Side-chain swaps in a nanobody designed against HigA

The target is the HTH-type transcriptional regulator/antitoxin HigA from Alphaproteobacteria: MKPIRTEADYDAAMEEVATLWGARSGTPKGDRLDVLATLIDVYEAKHHAMDAPDPIEAIKFRMEQQGMTRKDLEDIIGTRTRIAEVFNRKRGLSIDMIRRLHDRLGISAEVLIRPSRKEAA

The starting nanobody, numbered sequentially like the target, is: QVQLQESGGGSVQAGGSLRLSCVASGSVFSIIFADWYRQAPGKQRELVAGIDSDGDTEYGDFVKGRFTISRDNAKNTVYLQMDSLKPEDTAVYYCAAIIRLRSGESYDYWGHGTQVTVSS

Folding the sequences together gives this model.
């Protein structure tokens, strides 16, 4: 695994993340996704800070793909109020929430630990 | 003390339209989630439409493009435009919202409901 040094390296890494998306932690594919996510995060912090994937956007994308509603998140995140504060970016994701989101929606833990965008006013 | 008040319900012929409004009053800082639910006699309450603070929407499967949820944050108001109404849309419609108060806390509020009756 090489450092991401150029925009071409970054584009290739993003394509590979797409192929590994949803891989479980602790598997070979999950471990590779974890490493790629870390390298991507470092590159984005230096070059694309405002373009970094938002964990909330990732959750919404997976919900759309799977036909899920916010009601379906109650077993994953918590009460309607808790879900609302997470989606409004007022409340972060706990480790337990990240585990359940990974297990149920197939989102990499590395994506879920990224900084969220600022909450809406 | 926040209150949600629905309006715009009533009777309409099949194929017709209604627009429901839900106004939040009180110490509202922001509406984070806003939803419309409905409940017909003998049935479980079901989600009709929801909208979040980013403006992203969701709809119950039965809606099939006939209804549109929207919001006006300046007025603390949520709308449900209901078109192509069918007799099976007859129900009490409830506004529900997760509202952040000026104190910073967020709570789940529910309106009292408004009756929608669609005649065949």
């Amino acid at each position: 695994m090489k450092p991401i040094r150029t925009e071409a390296d970054y584009d290739a890494a993003m394509e590979e993340v797409a192929t590994l998306w949803g891989a479980r932690s602790g598997t070979p594919k999950g471990d590779r996704l974890d490493v790629l996510a870390t390298l991507i995060d470092v590159y984005e912090a230096k070059h694309h800070a405002m373009d970094a994937p938002d964990p909330i956007e990732a959750i919404k994308f997976r919900m759309e793909q799977q036909g899920m509603t916010r009601k379906d998140l109650e077993d994953i995140i918590g009460t309607r109020t808790r879900i609302a504060e997470v989606f409004n970016r007022k409340r972060g994701l706990s480790i337990d929430m990240i585990r359940r989101l990974h297990d149920r929606l197939g989102i990499s833990a590395e994506v879920l630990i990224r900084p969220s965008r600022k909450e809406a006013a | 003390q926040v209150q949600l008040q629905e309006s715009g319900g009533g009777s309409v012929q099949a194929g017709g339209s209604l627009r429901l409004s839900c106004v939040a009053s009180g110490s509202v800082f922001s509406i984070i989630f806003a939803d419309w639910y409905r409940q017909a006699p003998g049935k479980q309450r079901e989600l009709v439409a929801g909208i979040d603070s980013d403006g992203d929407t969701e709809y119950g499967d039965f809606v099939k493009g006939r209804f549109t949820i929207s919001r006006d944050n300046a007025k603390n108001t949520v709308y449900l435009q209901m078109d192509s109404l069918k007799p099976e849309d007859t129900a009490v419609y409830y506004c529900a919202a997760i509202i952040r108060l000026r104190s910073g806390e967020s709570y789940d509020y529910w309106g009292h409901g408004t009756q929608v009756t669609v005649s065949s």

All structures and binding outcomes here are computed, and none is measured.

Mutant 1 has proline in place of Ala34 (CDR1) and tyrosine in place of Asp108 (CDR3). Ala34 grazes target Arg70, and Asp108 forms a salt bridge with target Arg80. Set against the starting design, its predicted affinity comes out far behind. It cannot be placed reliably on the target; the lost charge pair, a backbone strained by proline, or both may be responsible.

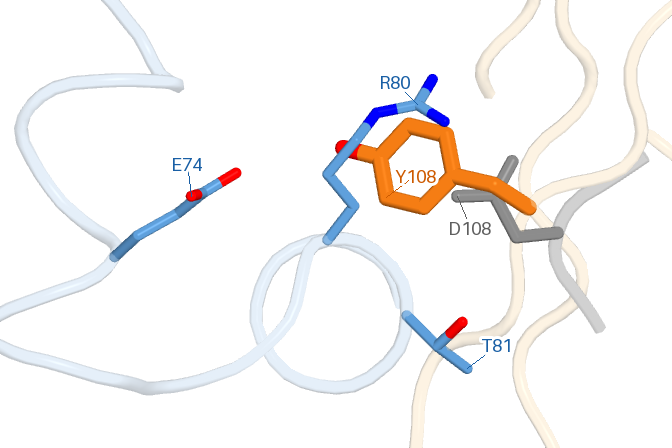
Tyrosine in place of Asp108, laid onto the earlier pose near Glu74, Arg80 and Thr81, with the old side chain gray, the new orange and target residues blue. Only one of the repeated predictions is pictured each time, with dashes for its possible hydrogen bonds; the discussion ignores those that don't recur across predictions.

Mutant 2 has glutamate in place of Gly104, a CDR3 residue that brushes target Lys90. Benchmarked against the running best, it ranks about equally for predicted binding and is not kept. Glu104 forms a salt bridge with Lys90, but binder Asp54 loses its bridge to target Arg89, so gain and loss may cancel.

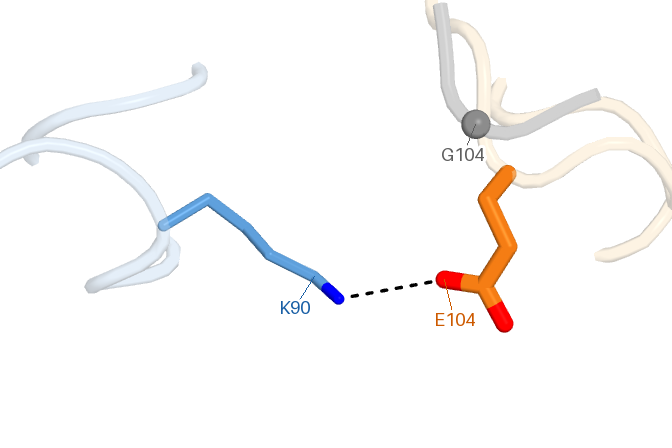
Glutamate in place of Gly104, with target Lys90.

Mutant 3 has lysine in place of both Glu58 (CDR2) and Arg100 (CDR3). Glu58 rests against target Thr69 and Arg70, binding the latter through a salt bridge and a hydrogen bond to its backbone. Arg100 lies against the like-charged target Lys90 and pairs with target Glu119. Together the swaps sharply decrease predicted affinity. No dependable binding mode emerges; repulsion between Lys58 and Arg70 is plausible, though that swap is not isolated.

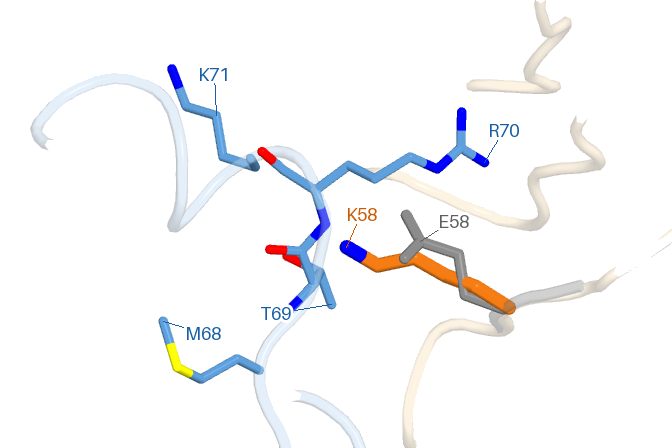
Lysine in place of Glu58, laid onto the earlier pose near target Met68, Thr69, Arg70 and Lys71.

Mutant 4 has leucine in place of Ile32, which sits in CDR1 against target Ala84 and Asn88. The computed verdict is that the swap stabilizes binding, and this becomes the running best. Leu32 keeps those contacts and also reaches target Glu85. Branching farther from the backbone probably lets it fit this helix surface better.

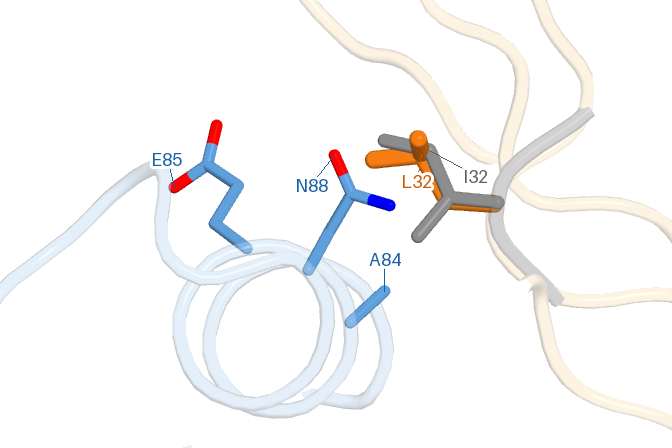
Leucine in place of Ile32, with target Ala84, Glu85 and Asn88.

Mutant 5 has lysine in place of Arg100, which leans on target Lys90 despite their shared charge. With this swap, the binder is expected to bind worse than the running best. Lys100 remains near Lys90 but no longer nestles against it, apparently keeping the repulsion without the compensating contact.

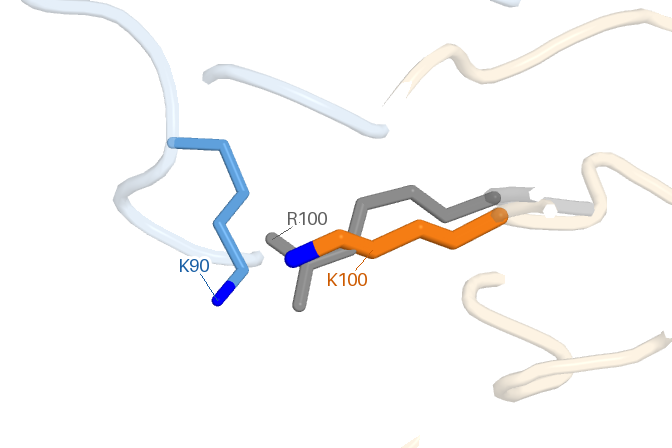
Lysine in place of Arg100, with target Lys90.

Mutant 6 has asparagine in place of Leu32, which covers target Ala84, Glu85 and Asn88. Its predicted affinity comes out far behind that of the running best. Its position on the target is uncertain. Asparagine is close to leucine in size but polar, suggesting that this spot needs a hydrophobic side chain.

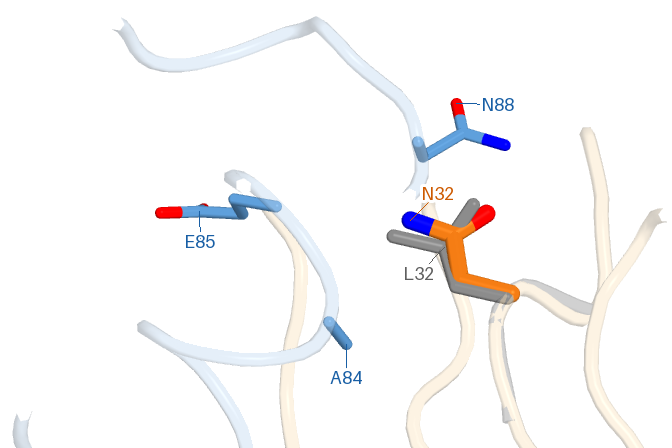
Asparagine in place of Leu32, laid onto the earlier pose near target Ala84, Glu85 and Asn88.

Mutant 7 has lysine in place of Arg100 and glutamate in place of Gly104. Arg100 lies against target Lys90, while Gly104 has no persistent target contact here. The pair ranks higher for predicted binding and becomes the running best, retaining Leu32. Lys100 only skims Lys90, Glu104 makes no lasting contact, and binder Glu58 sits less snugly against target Arg70, so the contacts do not explain the gain. Neither swap helped singly; perhaps the added negative charge makes Lys100 tolerable near Lys90.

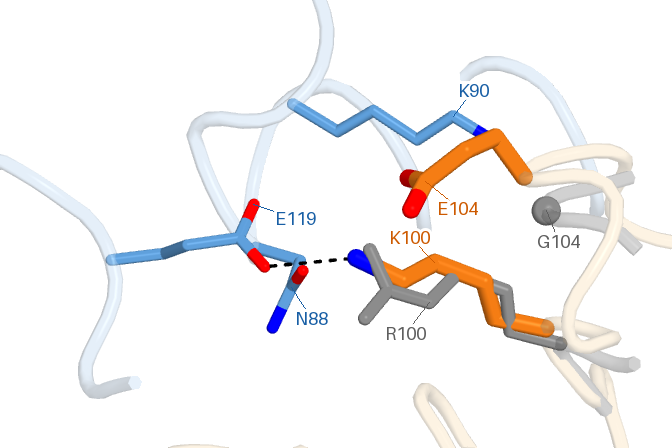
Lysine in place of Arg100 and glutamate in place of Gly104, with target Asn88, Lys90 and Glu119.

Mutant 8 has tryptophan in place of Ile98, a CDR3 residue seated against target Arg80, Thr81 and Ala84. The swap greatly decreases predicted affinity relative to the running best. No convincing complex results, probably because the indole ring is too bulky for the space against this helix.

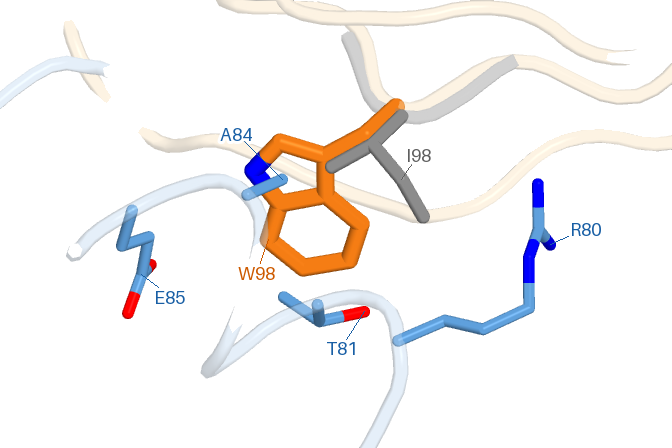
Tryptophan in place of Ile98, laid onto the earlier pose near target Arg80, Thr81, Ala84 and Glu85.

Mutant 9 has aspartate in place of Glu105, a CDR3 residue without a consistent target partner. The computed verdict, against the running best, is destabilizing for binding. Asp105 grazes target Lys90, and binder Glu58 settles back against target Arg70. These contacts do not account for the loss; the shorter side chain may alter the loop's preferred shape.

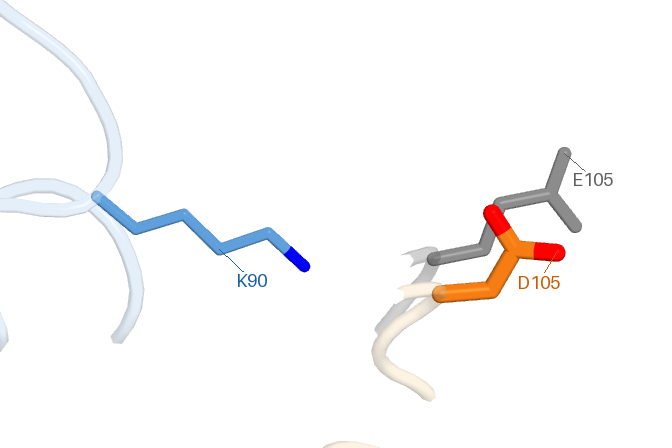
Aspartate in place of Glu105, with target Lys90.

Mutant 10 has methionine in place of Ser53 (CDR2) and tyrosine in place of Glu104. Ser53 hydrogen-bonds to target Asn88, while Glu104 has no stable contact. With both swaps, the binder is expected to bind worse than the running best. Met53 lies against Asn88 without the hydrogen bond, Tyr104 brushes target Lys90, and binder Glu58 regains close contact with target Arg70. Losing either the hydroxyl or the negative charge could explain the decline.

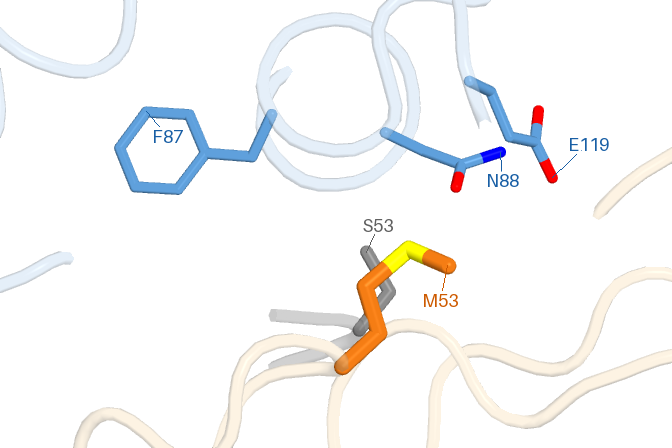
Methionine in place of Ser53, with target Phe87, Asn88 and Glu119.

Mutant 11 has leucine in place of Phe33, which in CDR1 contacts target Arg70, Ile83, Ala84 and Phe87. Its predicted affinity comes out ahead, making it the running best. Leu33 keeps only Arg70 and Ala84, but the binder's framework residue Tyr37 gains a hydrogen bond to target Arg80. The smaller side chain may let the nanobody settle into a more favorable position.

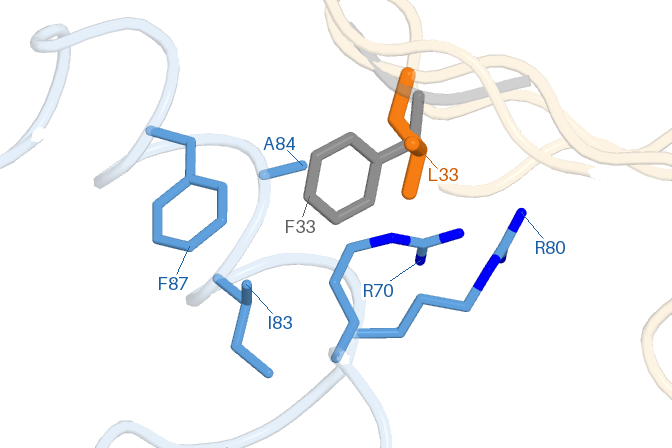
Leucine in place of Phe33, with target Arg70, Arg80, Ile83, Ala84 and Phe87.

Mutant 12 has proline in place of Ala97 and asparagine in place of Ser106, both in CDR3. Ala97 just reaches target Arg80, and Ser106 rests on target Glu85. Benchmarked against the running best, it ranks far lower for predicted binding. No reliable placement is found. Proline may distort the base of the loop, but the two swaps cannot be judged separately.

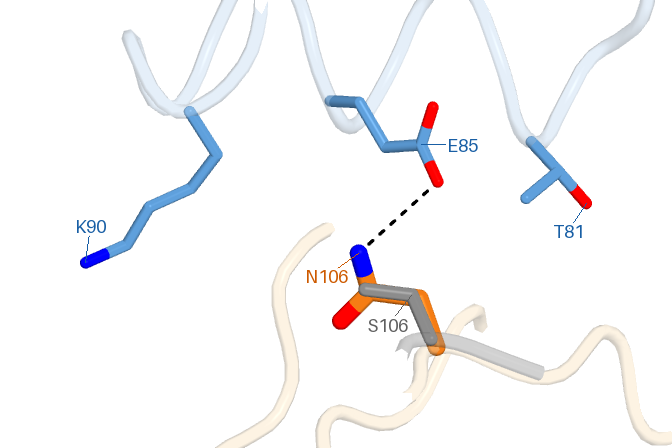
Asparagine in place of Ser106, with target Thr81, Glu85 and Lys90.

Mutant 13 has glycine in place of Ala96, which lightly contacts target Arg80 from the start of CDR3. The swap markedly decreases predicted affinity relative to the running best. The Gly96 backbone hydrogen-bonds to Arg80, but binder Tyr37 loses its bond to that residue, and binder Asp54 comes near the like-charged target Glu119. Glycine's flexibility may loosen the loop's base and shift the interface.

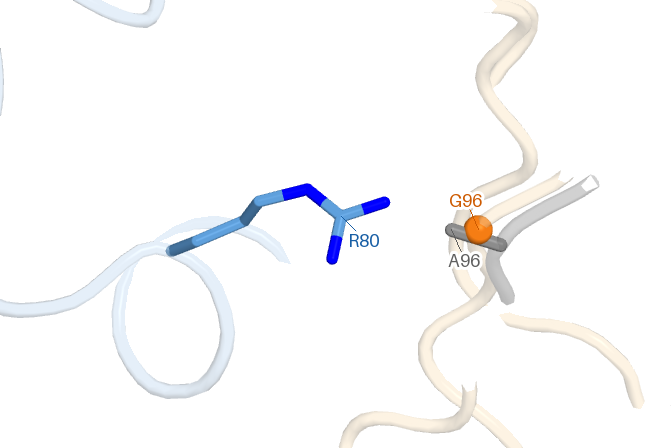
Glycine in place of Ala96, with target Arg80.

Mutant 14 has leucine in place of Asp54, which forms salt bridges from CDR2 to target Lys60 and Arg89. The computed verdict is strongly destabilizing compared with the running best. Leu54 touches target Glu119 instead, a contact unlikely to repay the lost charge pairing.

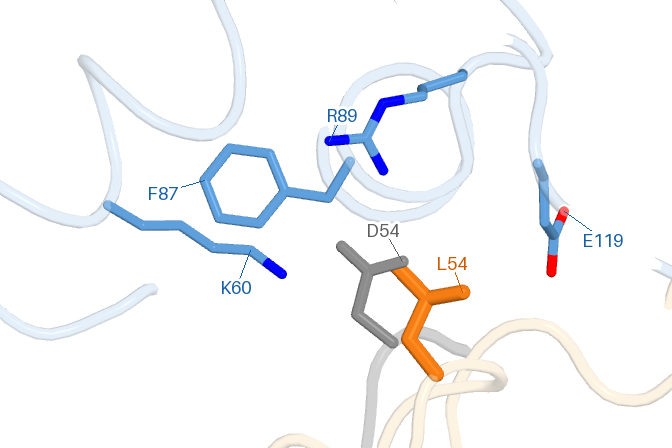
Leucine in place of Asp54, with target Lys60, Phe87, Arg89 and Glu119.

Mutant 15 has glutamine in place of Asp35, the CDR1 residue that forms salt bridges with target Arg70 and Arg80. With this swap, the binder is expected to bind far worse than the running best. The complex is poorly defined, probably because a longer, neutral amide cannot replace a carboxylate between arginines.

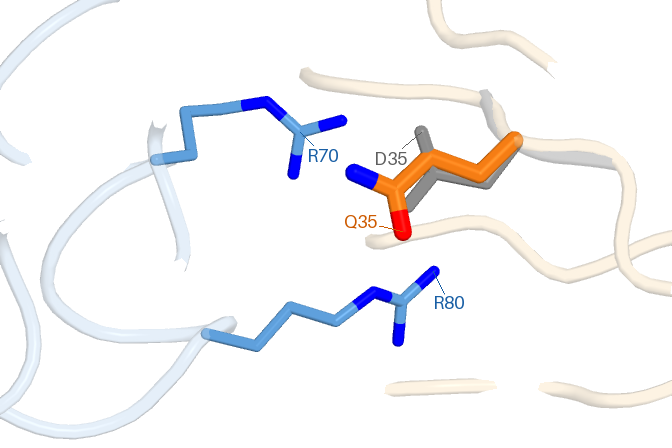
Glutamine in place of Asp35, laid onto the earlier pose near target Arg70 and Arg80.

The best design overall is mutant 11, carrying Leu32, Leu33, Lys100 and Glu104: QVQLQESGGGSVQAGGSLRLSCVASGSVFSILLADWYRQAPGKQRELVAGIDSDGDTEYGDFVKGRFTISRDNAKNTVYLQMDSLKPEDTAVYYCAAIIKLRSEESYDYWGHGTQVTVSS

Its predicted binding is far better than that of the starting design, with moderate confidence in the interface. In this complex, Lys100 rests against target Lys90, to which Glu104 makes a backbone hydrogen bond.

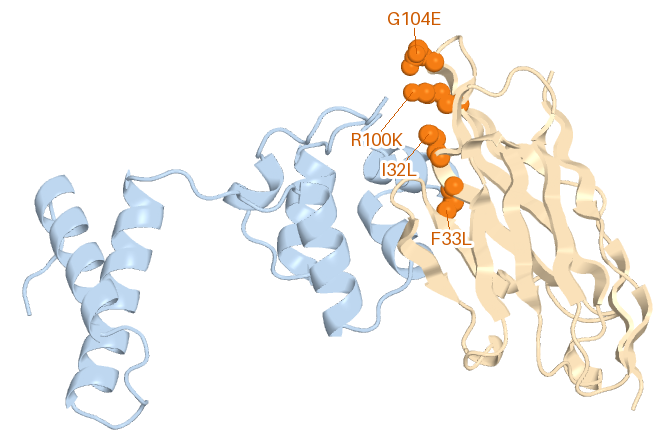
The final complex, with the target pale blue, the binder pale orange and side chains that differ from the start as orange spheres.

The predictions favor a binder that meets HigA's basic surface with carboxylates. Binder Asp35, Glu58 and Asp108 serve target Arg70 and Arg80, while Asp52, Asp54 and Asp56 serve Lys60, with Asp54 also reaching Arg89. Single swaps support this at positions 35 and 54. Along the target helix from Arg80 to Asn88, medium-sized aliphatic side chains fare best: leucine at binder positions 32 and 33, and isoleucine at 98. Binder Tyr37 and Ser53 add hydrogen bonds to target Arg80 and Asn88. Near target Lys90, binder Lys100 is favored only alongside Glu104, and glutamate is preferred to aspartate at 105. The predictions argue against neutralizing or reversing the interface acids, a polar residue at 32, a bulky ring at 98, glycine at 96 and, less certainly, proline at 34 or 97.